# Edits to a minibinder against an actinomycete ATP-binding cassette protein

The target was an ATP-binding cassette domain-containing protein from Actinomycetes.

Target sequence: MRLTGVHKTYGRREVLRGACLEVPAGALVCVTAAADAPGRSAPHRPAPEGAGSRSAGRTTLARIAAGRLPADRGRVERATAAGFCPQQAVLNDMLTVDEHLRYFQATYRLRDTRRALELLDQLGAGHLRHEDAASLDPTSRQKVNLTLALMHDPALLVLDDPCQELDRETRRRFWEVVCGLRDQGRSVLVVGRLAPEPGTFDSLRLADAVLELSEGRLTPARRPAGVGAARGSAA

Starting binder sequence: MSKELRKQLKFAKQMVKSWKKDKKENSKYHSKKQVKRFQKAYIKILVKKMLKTPEVQKIIKKAIKEIKKS

A model of the two together, with the target as the first chain:
């Protein structure tokens, strides 16, 4: 997957200003945003719902990369349709977890739910299979959301802030799954708040490239000494 | 209207309301063709859930027994 000179504007706000990104087959690329730097107040409202929603430039980038939003300018090249995991879990509280798996299985025209059940187990959520979605805590809802995004085994995967609701152990399991997909030849783009935290995931060591989105442009992210430098295209 | 029928009607209305929310969210990230598949699968789940009620199960078991006798 490749973005070349991608622009996106909402009203007078240019959220992407010639963004360039490449995620070749078998690559894991991570994008973080400088707008989440220390000392800034977190928004107490999420981005508005709907097609005209303008959230952090990361969500806009993820949607364009996944083919869910057109760019205003530039080129978006994908060899295949992208699997997409949106930032917010969209579960139906009238359904069980297992009913969600069958619901998505039918929609994706999958033979069975075996891969979905394996993904649930890998994420530490296999015991939730028969639970009502209404009874799930935010961490458990996100594990199911990730399973639903991955169960059809897409060759290109785009994940928008996938670790936000996850505890430390589940983040470790998530990155094991993602690295496994990369190693099997999948293209993976993870967009989110990837700032280092004590005792948490070290995406700077696992990703093939780490980029920073700042003022609508993508640049290589700063990495600790002794870790290979990320090499991304500049806007 | 019987108490049991009112309960099943309330459940069906809740499922319809939940589908309307689900359709709105799924339309953001899925094709029109995929949304139609979501609808078909949801109807099957609704029917399956309603068929599990004891009253409906009795009717189905009786009909199966009569068919097997013919």
């Amino acid at each position: 997957m490749r973005l070349t000179g991608v622009h996106k504007t909402y009203g007078r706000r240019e959220v992407l200003r010639g963004a360039c990104l490449e995620v070749p087959a078998g690559a894991l690329v991570c994008v973080t945003a400088a707008a989440d730097a220390p000392g800034r107040s977190a928004p107490h409202r999420p981005a508005p719902e709907g097609a005209g929603s303008r959230s952090a430039g990361r969500t806009t980038l993820a949607r364009i990369a996944a083919g869910r939003l057109p760019a205003d300018r530039g080129r978006v090249e994908r060899a295949t349709a992208a699997g997409f995991c949106p930032q917010q879990a969209v579960l139906n509280d009238m359904l069980t977890v297992d009913e969600h798996l069958r619901y998505f299985q039918a929609t994706y025209r999958l033979r069975d739910t075996r891969r979905a059940l394996e993904l649930l187990d890998q994420l530490g959520a296999g015991h939730l299979r028969h639970e009502d979605a209404a009874s799930l805590d935010p961490t458990s809802r996100q594990k199911v959301n990730l399973t639903l995004a991955l169960m059809h085994d897409p060759a290109l995967l785009v994940l928008d802030d996938p670790c936000q609701e996850l505890d430390r152990e589940t983040r470790r399991r998530f990155w094991e799954v993602v690295c496994g997909l990369r190693d099997q030849g999948r293209s993976v783009l993870v967009v989110g708040r990837l700032a280092p935290e004590p005792g948490t995931f070290d995406s700077l060591r696992l990703a093939d490239a780490v980029l920073e989105l700042s003022e609508g442009r993508l640049t290589p992210a700063r990495r600790p000494a002794g870790v290979g430098a990320a090499r991304g295209s500049a806007a | 209207m019987s108490k049991e029928l009112r309960k099943q009607l309330k459940f069906a209305k809740q499922m319809v309301k939940s589908w309307k929310k689900d359709k709105k969210e799924n339309s953001k990230y899925h094709s029109k063709k995929q949304v139609k598949r979501f609808q078909k699968a949801y109807i099957k789940i609704l029917v399956k859930k309603m068929l599990k009620t004891p009253e409906v199960q009795k009717i189905i078991k009786k009909a199966i027994k009569e068919i097997k006798k013919s």

All structures and outcomes came from computation, and none was measured experimentally.

## Polar positions on the binder's first and second helices

The first design put glutamate in place of Ser18, proline in place of Asp22 and methionine in place of Gln34. Predicted affinity fell sharply. Binder Ser18 had hydrogen-bonded to target Asn92, whereas glutamate kept only the contact with target Met94. Binder Asp22 had touched target Asn92 and hydrogen-bonded to target Tyr103, and proline did neither. Methionine lay against target Thr107, as glutamine had. The binder shifted, its Tyr42 and Leu46 reaching target Asn92 and Leu95, respectively. Lost hydrogen bonds and proline's tendency to break helices were plausible causes, although no edit was isolated.

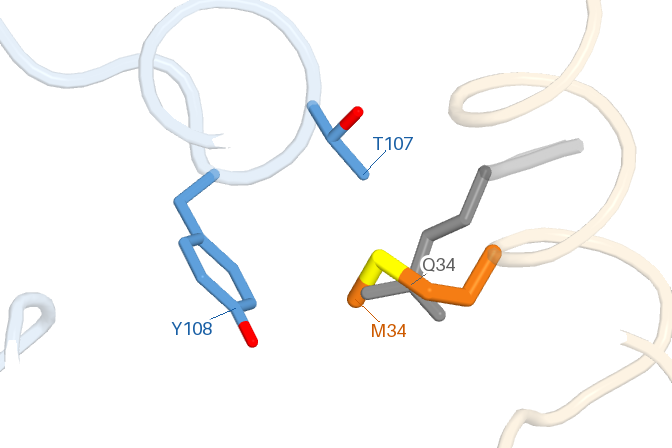
Methionine (orange) in place of binder Gln34 (gray), with target Thr107 and Tyr108 (blue). The close-ups each come from a single predicted structure, whose polar contacts are dashed; the discussion ignores those that don't recur across predictions.

The starting binder remained the parent sequence, meaning the best design so far. With glutamine in place of Lys28, it was predicted to bind much more weakly. Lysine had only grazed target Arg68. Glutamine hydrogen-bonded to target Arg63, made a backbone hydrogen bond with Arg68 and rested on target Phe84 and Pro86. However, the binder moved: its Asn26 and Tyr29 reached target Val90, while its Gln14 left target Met94 and its Asp22 left target Asn92 and Tyr103. The local gains apparently came at the expense of the fit along the first helix.

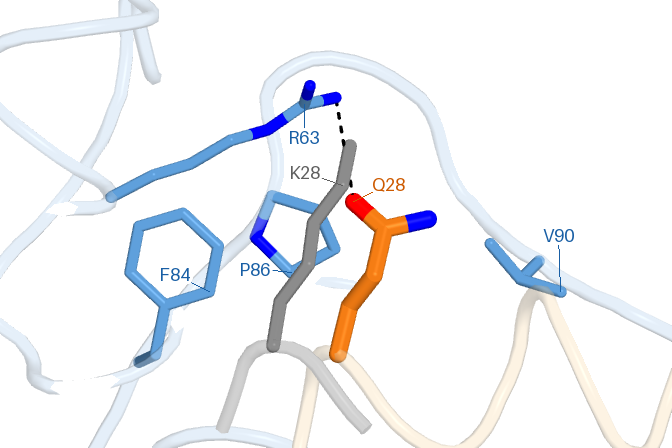
Glutamine in place of binder Lys28, with the old binder overlaid on the new pose and target Arg63, Phe84, Pro86 and Val90 shown.

Alanine in place of Lys48, on the second helix, left predicted affinity essentially unchanged. Neither side chain made lasting contact with the target, which probably explained the indifference. The edit was not kept.

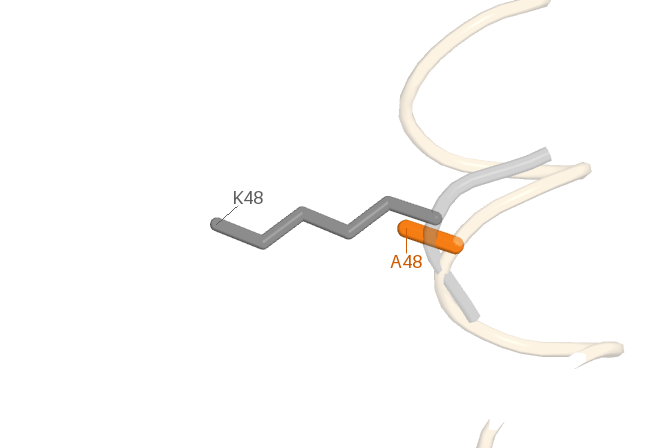
Alanine in place of binder Lys48, with no target residue near enough to show.

## The surface around target Tyr103 and Met94

Threonine in place of Phe38 was expected to reduce affinity greatly. From the binder's second helix, the phenyl ring had nestled against target Tyr103, Phe104 and Thr107, and without it the binder could not be placed reliably. Threonine was probably too small and polar to cover this aromatic patch.

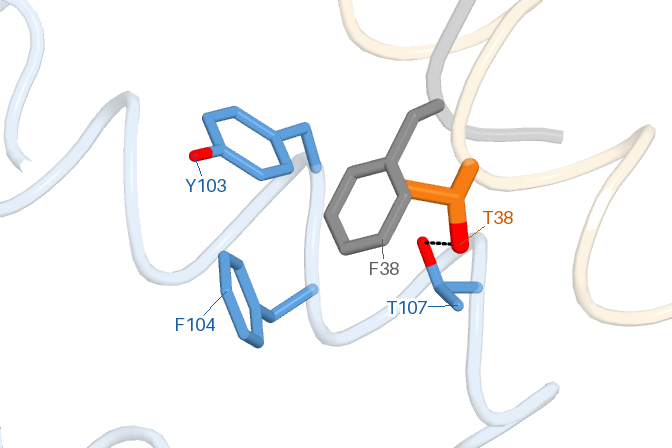
Threonine in place of binder Phe38, with target Tyr103, Phe104 and Thr107.

Predicted affinity fell steeply with glutamate in place of Phe38. Again no dependable binding arrangement emerged. Besides removing the ring, this edit would have set a charge against a largely nonpolar surface, with little to repay the cost of shedding its water.

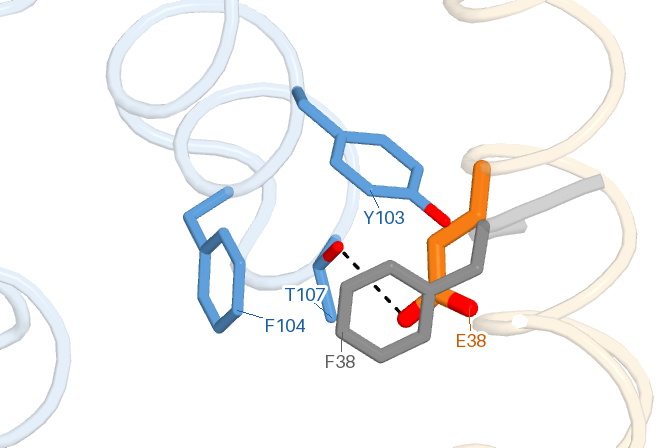
Glutamate in place of binder Phe38, with target Tyr103, Phe104 and Thr107.

A design with aspartate in place of Gln34, phenylalanine in place of Arg37 and proline in place of Ala41 was predicted to bind far more weakly. Binder Gln34 and Arg37 had both touched target Thr107, the arginine also hydrogen-bonding to its backbone, while binder Ala41 had sat against target Tyr103. The new complex was too uncertain for contacts to be assigned. Proline may have distorted the second helix, outweighing any relief from removing a positive charge near target Arg109, but the effects could not be separated.

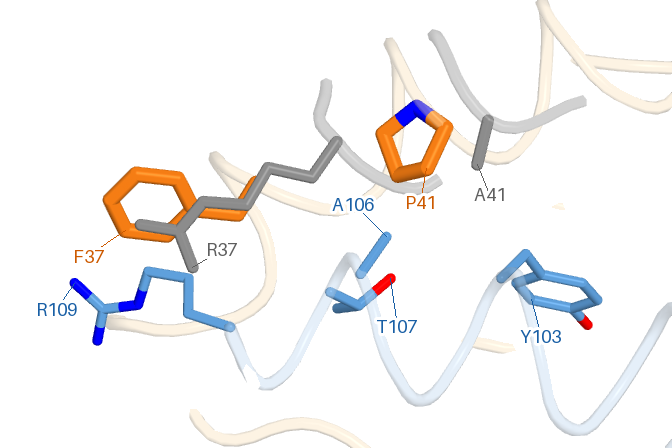
Phenylalanine in place of binder Arg37 and proline in place of binder Ala41, with target Tyr103, Ala106, Thr107 and Arg109.

Valine in place of Met15 caused a large fall in predicted affinity. The methionine, on the first helix, had lain against target Met94, which the shorter valine scarcely reached. Binder Tyr29 and Tyr42 gained contacts with target Val90 and Asn92, respectively, but binder Asp22 no longer rested on Asn92, nor binder Gln34 on target Thr107. The position seemed to need a long, flexible nonpolar side chain, and valine's poor helix propensity may also have mattered.

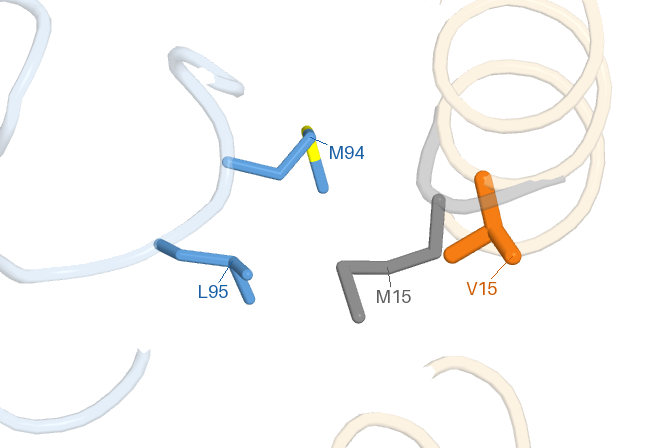
Valine in place of binder Met15, with target Met94 and Leu95.

Alanine in place of Ile45 was expected to reduce affinity severely. Isoleucine had reached from the second helix to target Leu95, Glu99 and Tyr103, and the edited binder had no trustworthy placement. A methyl group presumably left too much of that space empty.

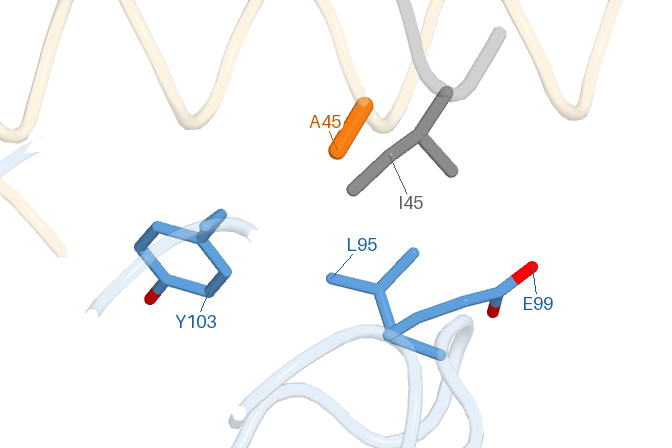
Alanine in place of binder Ile45, with target Leu95, Glu99 and Tyr103.

With tyrosine in place of Phe38, predicted affinity fell, though less than with threonine or glutamate. The ring still met target Tyr103, Phe104 and Thr107, while binder Asp22 ceased to rest on target Asn92. Together, the three replacements suggested that an aromatic ring held the binder in position and that even an added hydroxyl was unwelcome.

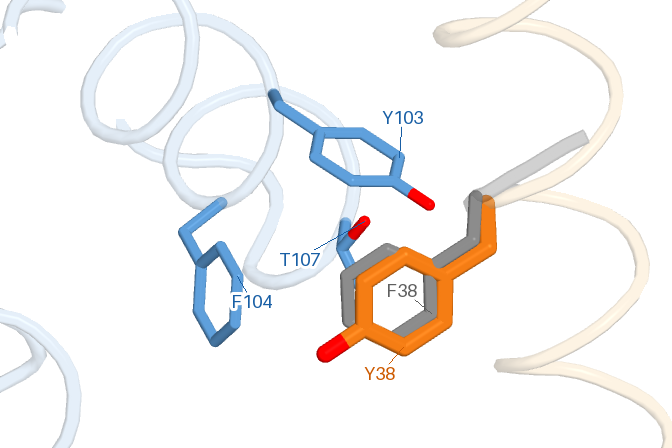
Tyrosine in place of binder Phe38, with target Tyr103, Phe104 and Thr107.

## Around target Pro86 and along the Tyr103 helix

Glutamine in place of Lys28 was next combined with glutamate in place of Lys33 and alanine in place of Lys69. This design was predicted to bind much more weakly than the still unedited parent sequence. Binder positions 33 and 69 had no stable target contact before or after. Glutamine again engaged target Arg68, Phe84 and Pro86, and binder Tyr29 exchanged target Phe84 for Val90 and Phe104. Binder Asp22 lost its hydrogen bond to target Tyr103, and binder Gln34 left target Thr107. The resemblance to the earlier single edit suggested that glutamine was again costly.

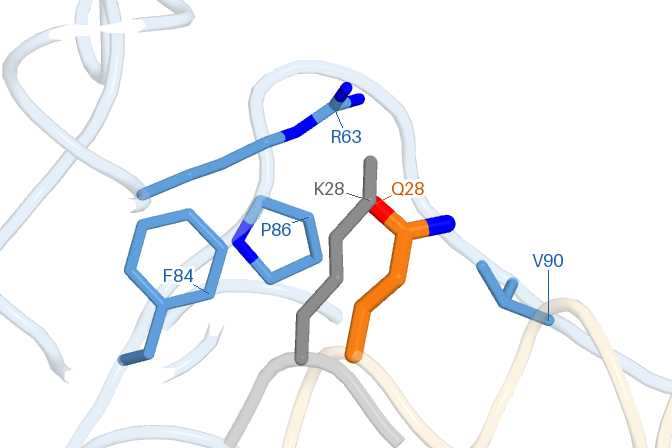
Glutamine in place of binder Lys28, with the old binder overlaid on the new pose and target Arg63, Phe84, Pro86 and Val90 shown.

Asparagine in place of Gln34, leucine in place of Arg37 and glutamine in place of Ala41 were together expected to reduce affinity greatly. Asparagine and leucine still touched target Thr107, but leucine's side chain could not donate arginine's hydrogen bond to the backbone there. Glutamine contacted target Tyr103 and Ala106. Binder Tyr42 gained a hydrogen bond to target Asn92, while the bond between binder Asp22 and target Tyr103 disappeared. Lost polar contacts or crowding at binder position 41 could have been responsible.

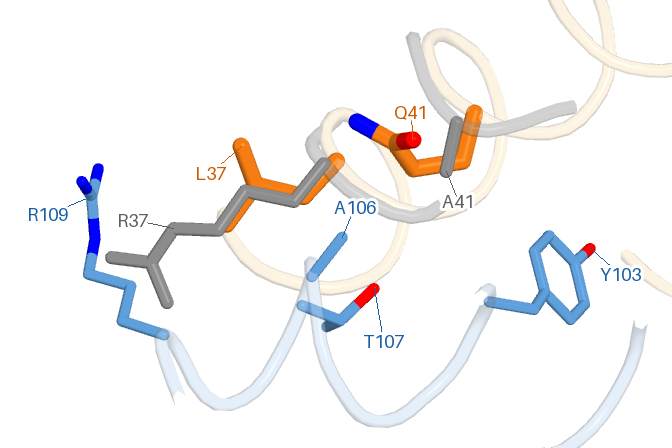
Leucine in place of binder Arg37 and glutamine in place of binder Ala41, with target Tyr103, Ala106, Thr107 and Arg109.

With glutamine in place of Lys13, leucine in place of Asn26 and isoleucine in place of Val35, predicted affinity rose. Binder Asn26, on the first helix, had merely brushed target Tyr103, whereas leucine settled against it. Binder Phe38 also gained a backbone hydrogen bond with target Thr107. Binder positions 13 and 35 made no persistent target contact in either form. Better nonpolar cover of the tyrosine ring was a reasonable explanation, but leucine was never tested alone. All three edits entered the parent sequence.

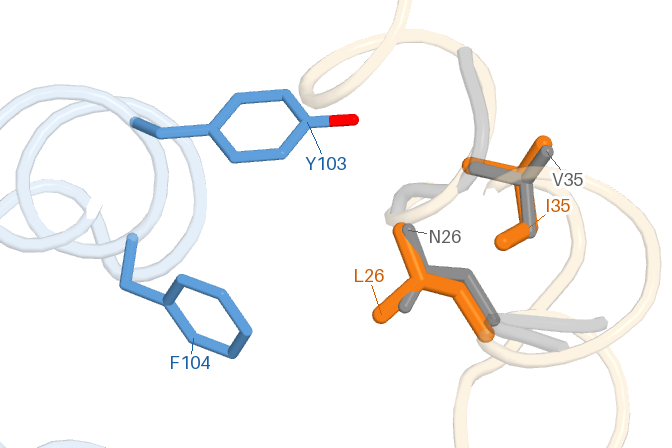
Leucine in place of binder Asn26 and isoleucine in place of binder Val35, with target Tyr103 and Phe104.

This new parent sequence received tyrosine in place of Phe11, valine in place of Phe38 and asparagine in place of Tyr42, and predicted affinity fell steeply. Binder Phe11 had contacted target Met94, binder Phe38 the aromatic patch, and binder Tyr42 target Leu95 and Tyr103. No reliable complex was obtained. Losing the ring at binder position 38 may have been enough, given the earlier single edits, so the cost of the other changes remained unknown.

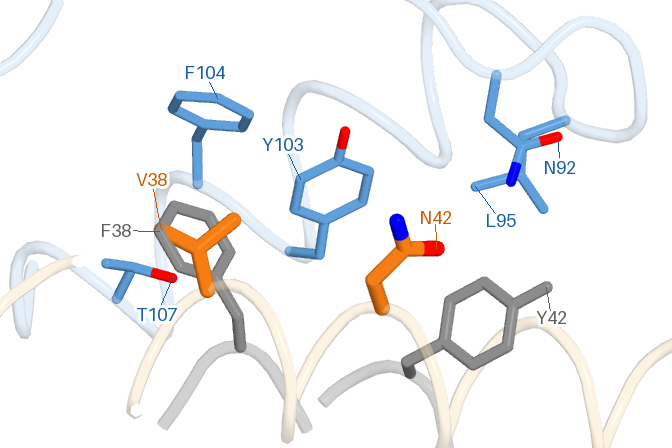
Valine in place of binder Phe38 and asparagine in place of binder Tyr42, with target Asn92, Leu95, Tyr103, Phe104 and Thr107.

## The binder's third helix and the contact with target Met94

Alanine in place of Lys69, now tested alone, made no appreciable difference to predicted affinity and was not retained. This third-helix position had no lasting target contact with either residue, suggesting that it had mattered little in the earlier triple edit.

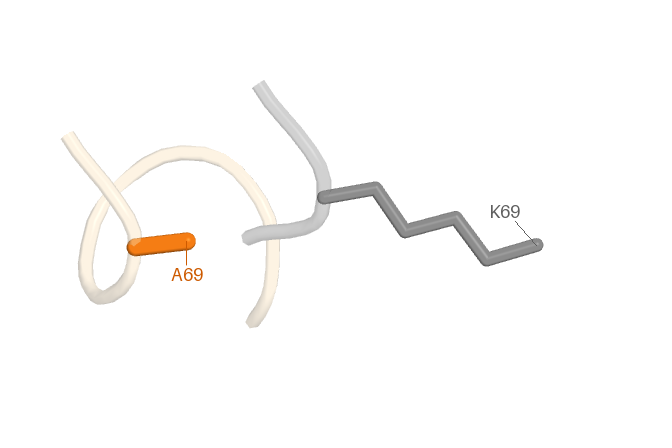
Alanine in place of binder Lys69, with the old binder overlaid on the new pose and no target residue near enough to show.

A design with arginine in place of Gln14 was predicted to bind about as tightly as the parent sequence. Both side chains leaned on target Met94, probably through their methylene groups, leaving the polar tip unimportant. Glutamine was kept.

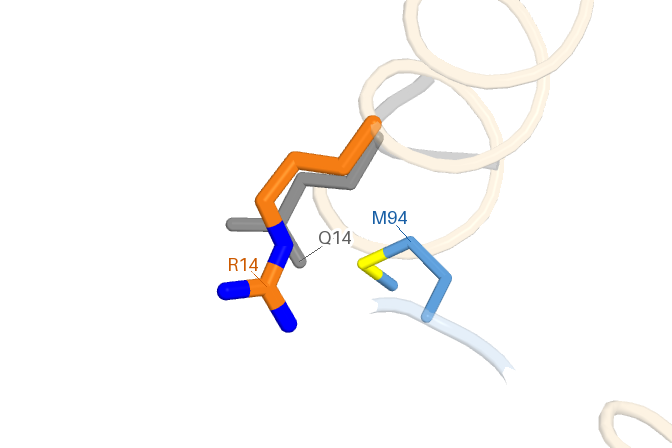
Arginine in place of binder Gln14, with target Met94.

Leucine in place of Gln57, on the third helix, was expected to enhance affinity. Neither residue touched the target consistently, and the only contact change was that binder Ser18 no longer rested on target Met94. The contacts did not explain the gain, although leucine may have stabilized the binder's own fold. The edit was carried forward.

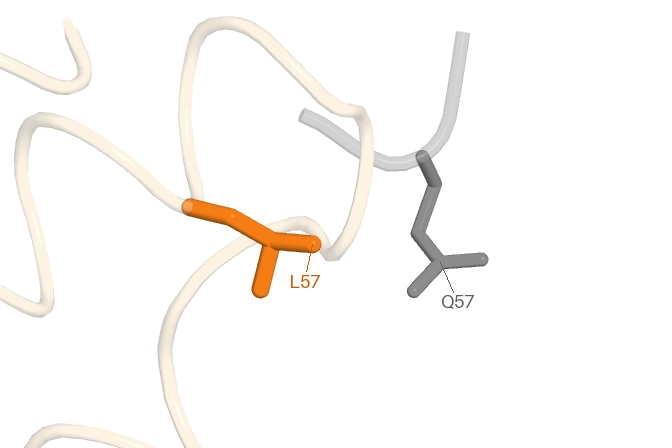
Leucine in place of binder Gln57, with the old binder overlaid on the new pose and no target residue near enough to show.

## The interface as a whole

The best design carried glutamine in place of Lys13, leucine in place of Asn26, isoleucine in place of Val35 and leucine in place of Gln57. It was predicted to bind far more tightly than the starting binder, and its interface was modelled with confidence.

Final binder sequence: MSKELRKQLKFAQQMVKSWKKDKKELSKYHSKKQIKRFQKAYIKILVKKMLKTPEVLKIIKKAIKEIKKS

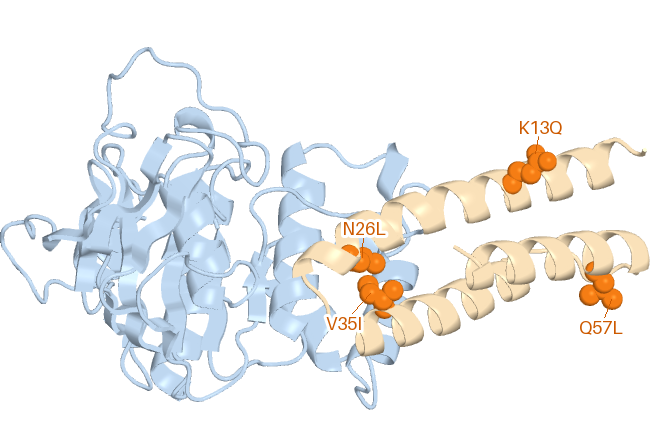
The final complex, with the target pale blue, the binder pale orange and side chains that differ from the start as orange spheres.

The predictions favored nonpolar cover of target Tyr103 and its neighbors Leu95, Phe104 and Thr107. The clearest needs on the binder were phenylalanine at 38, a bulky aliphatic residue such as isoleucine at 45, and methionine's reach at 15 toward target Met94. Binder Phe11, Leu26, Ala41 and Tyr42 extended this surface, and binder Tyr29 covered target Phe84 and Pro86, though none was tested alone.

Around that core, the favored design had hydrogen bonds from binder Ser18, Asp22 and Tyr42 to target Asn92, from binder Asp22 to target Tyr103, from binder His30 to target Tyr108 and from binder Arg37 to the backbone of target Thr107. Binder Lys49 formed a salt bridge with target Glu99.

The predictions argued against shrinking the binder's core side chains, adding polarity at 38, placing glutamine at 28 and, less directly, putting proline in the contacting helices. Every design that traded the bond between binder Asp22 and target Tyr103 for other contacts was predicted to bind much more weakly, whereas the designs that improved had left the existing core in place.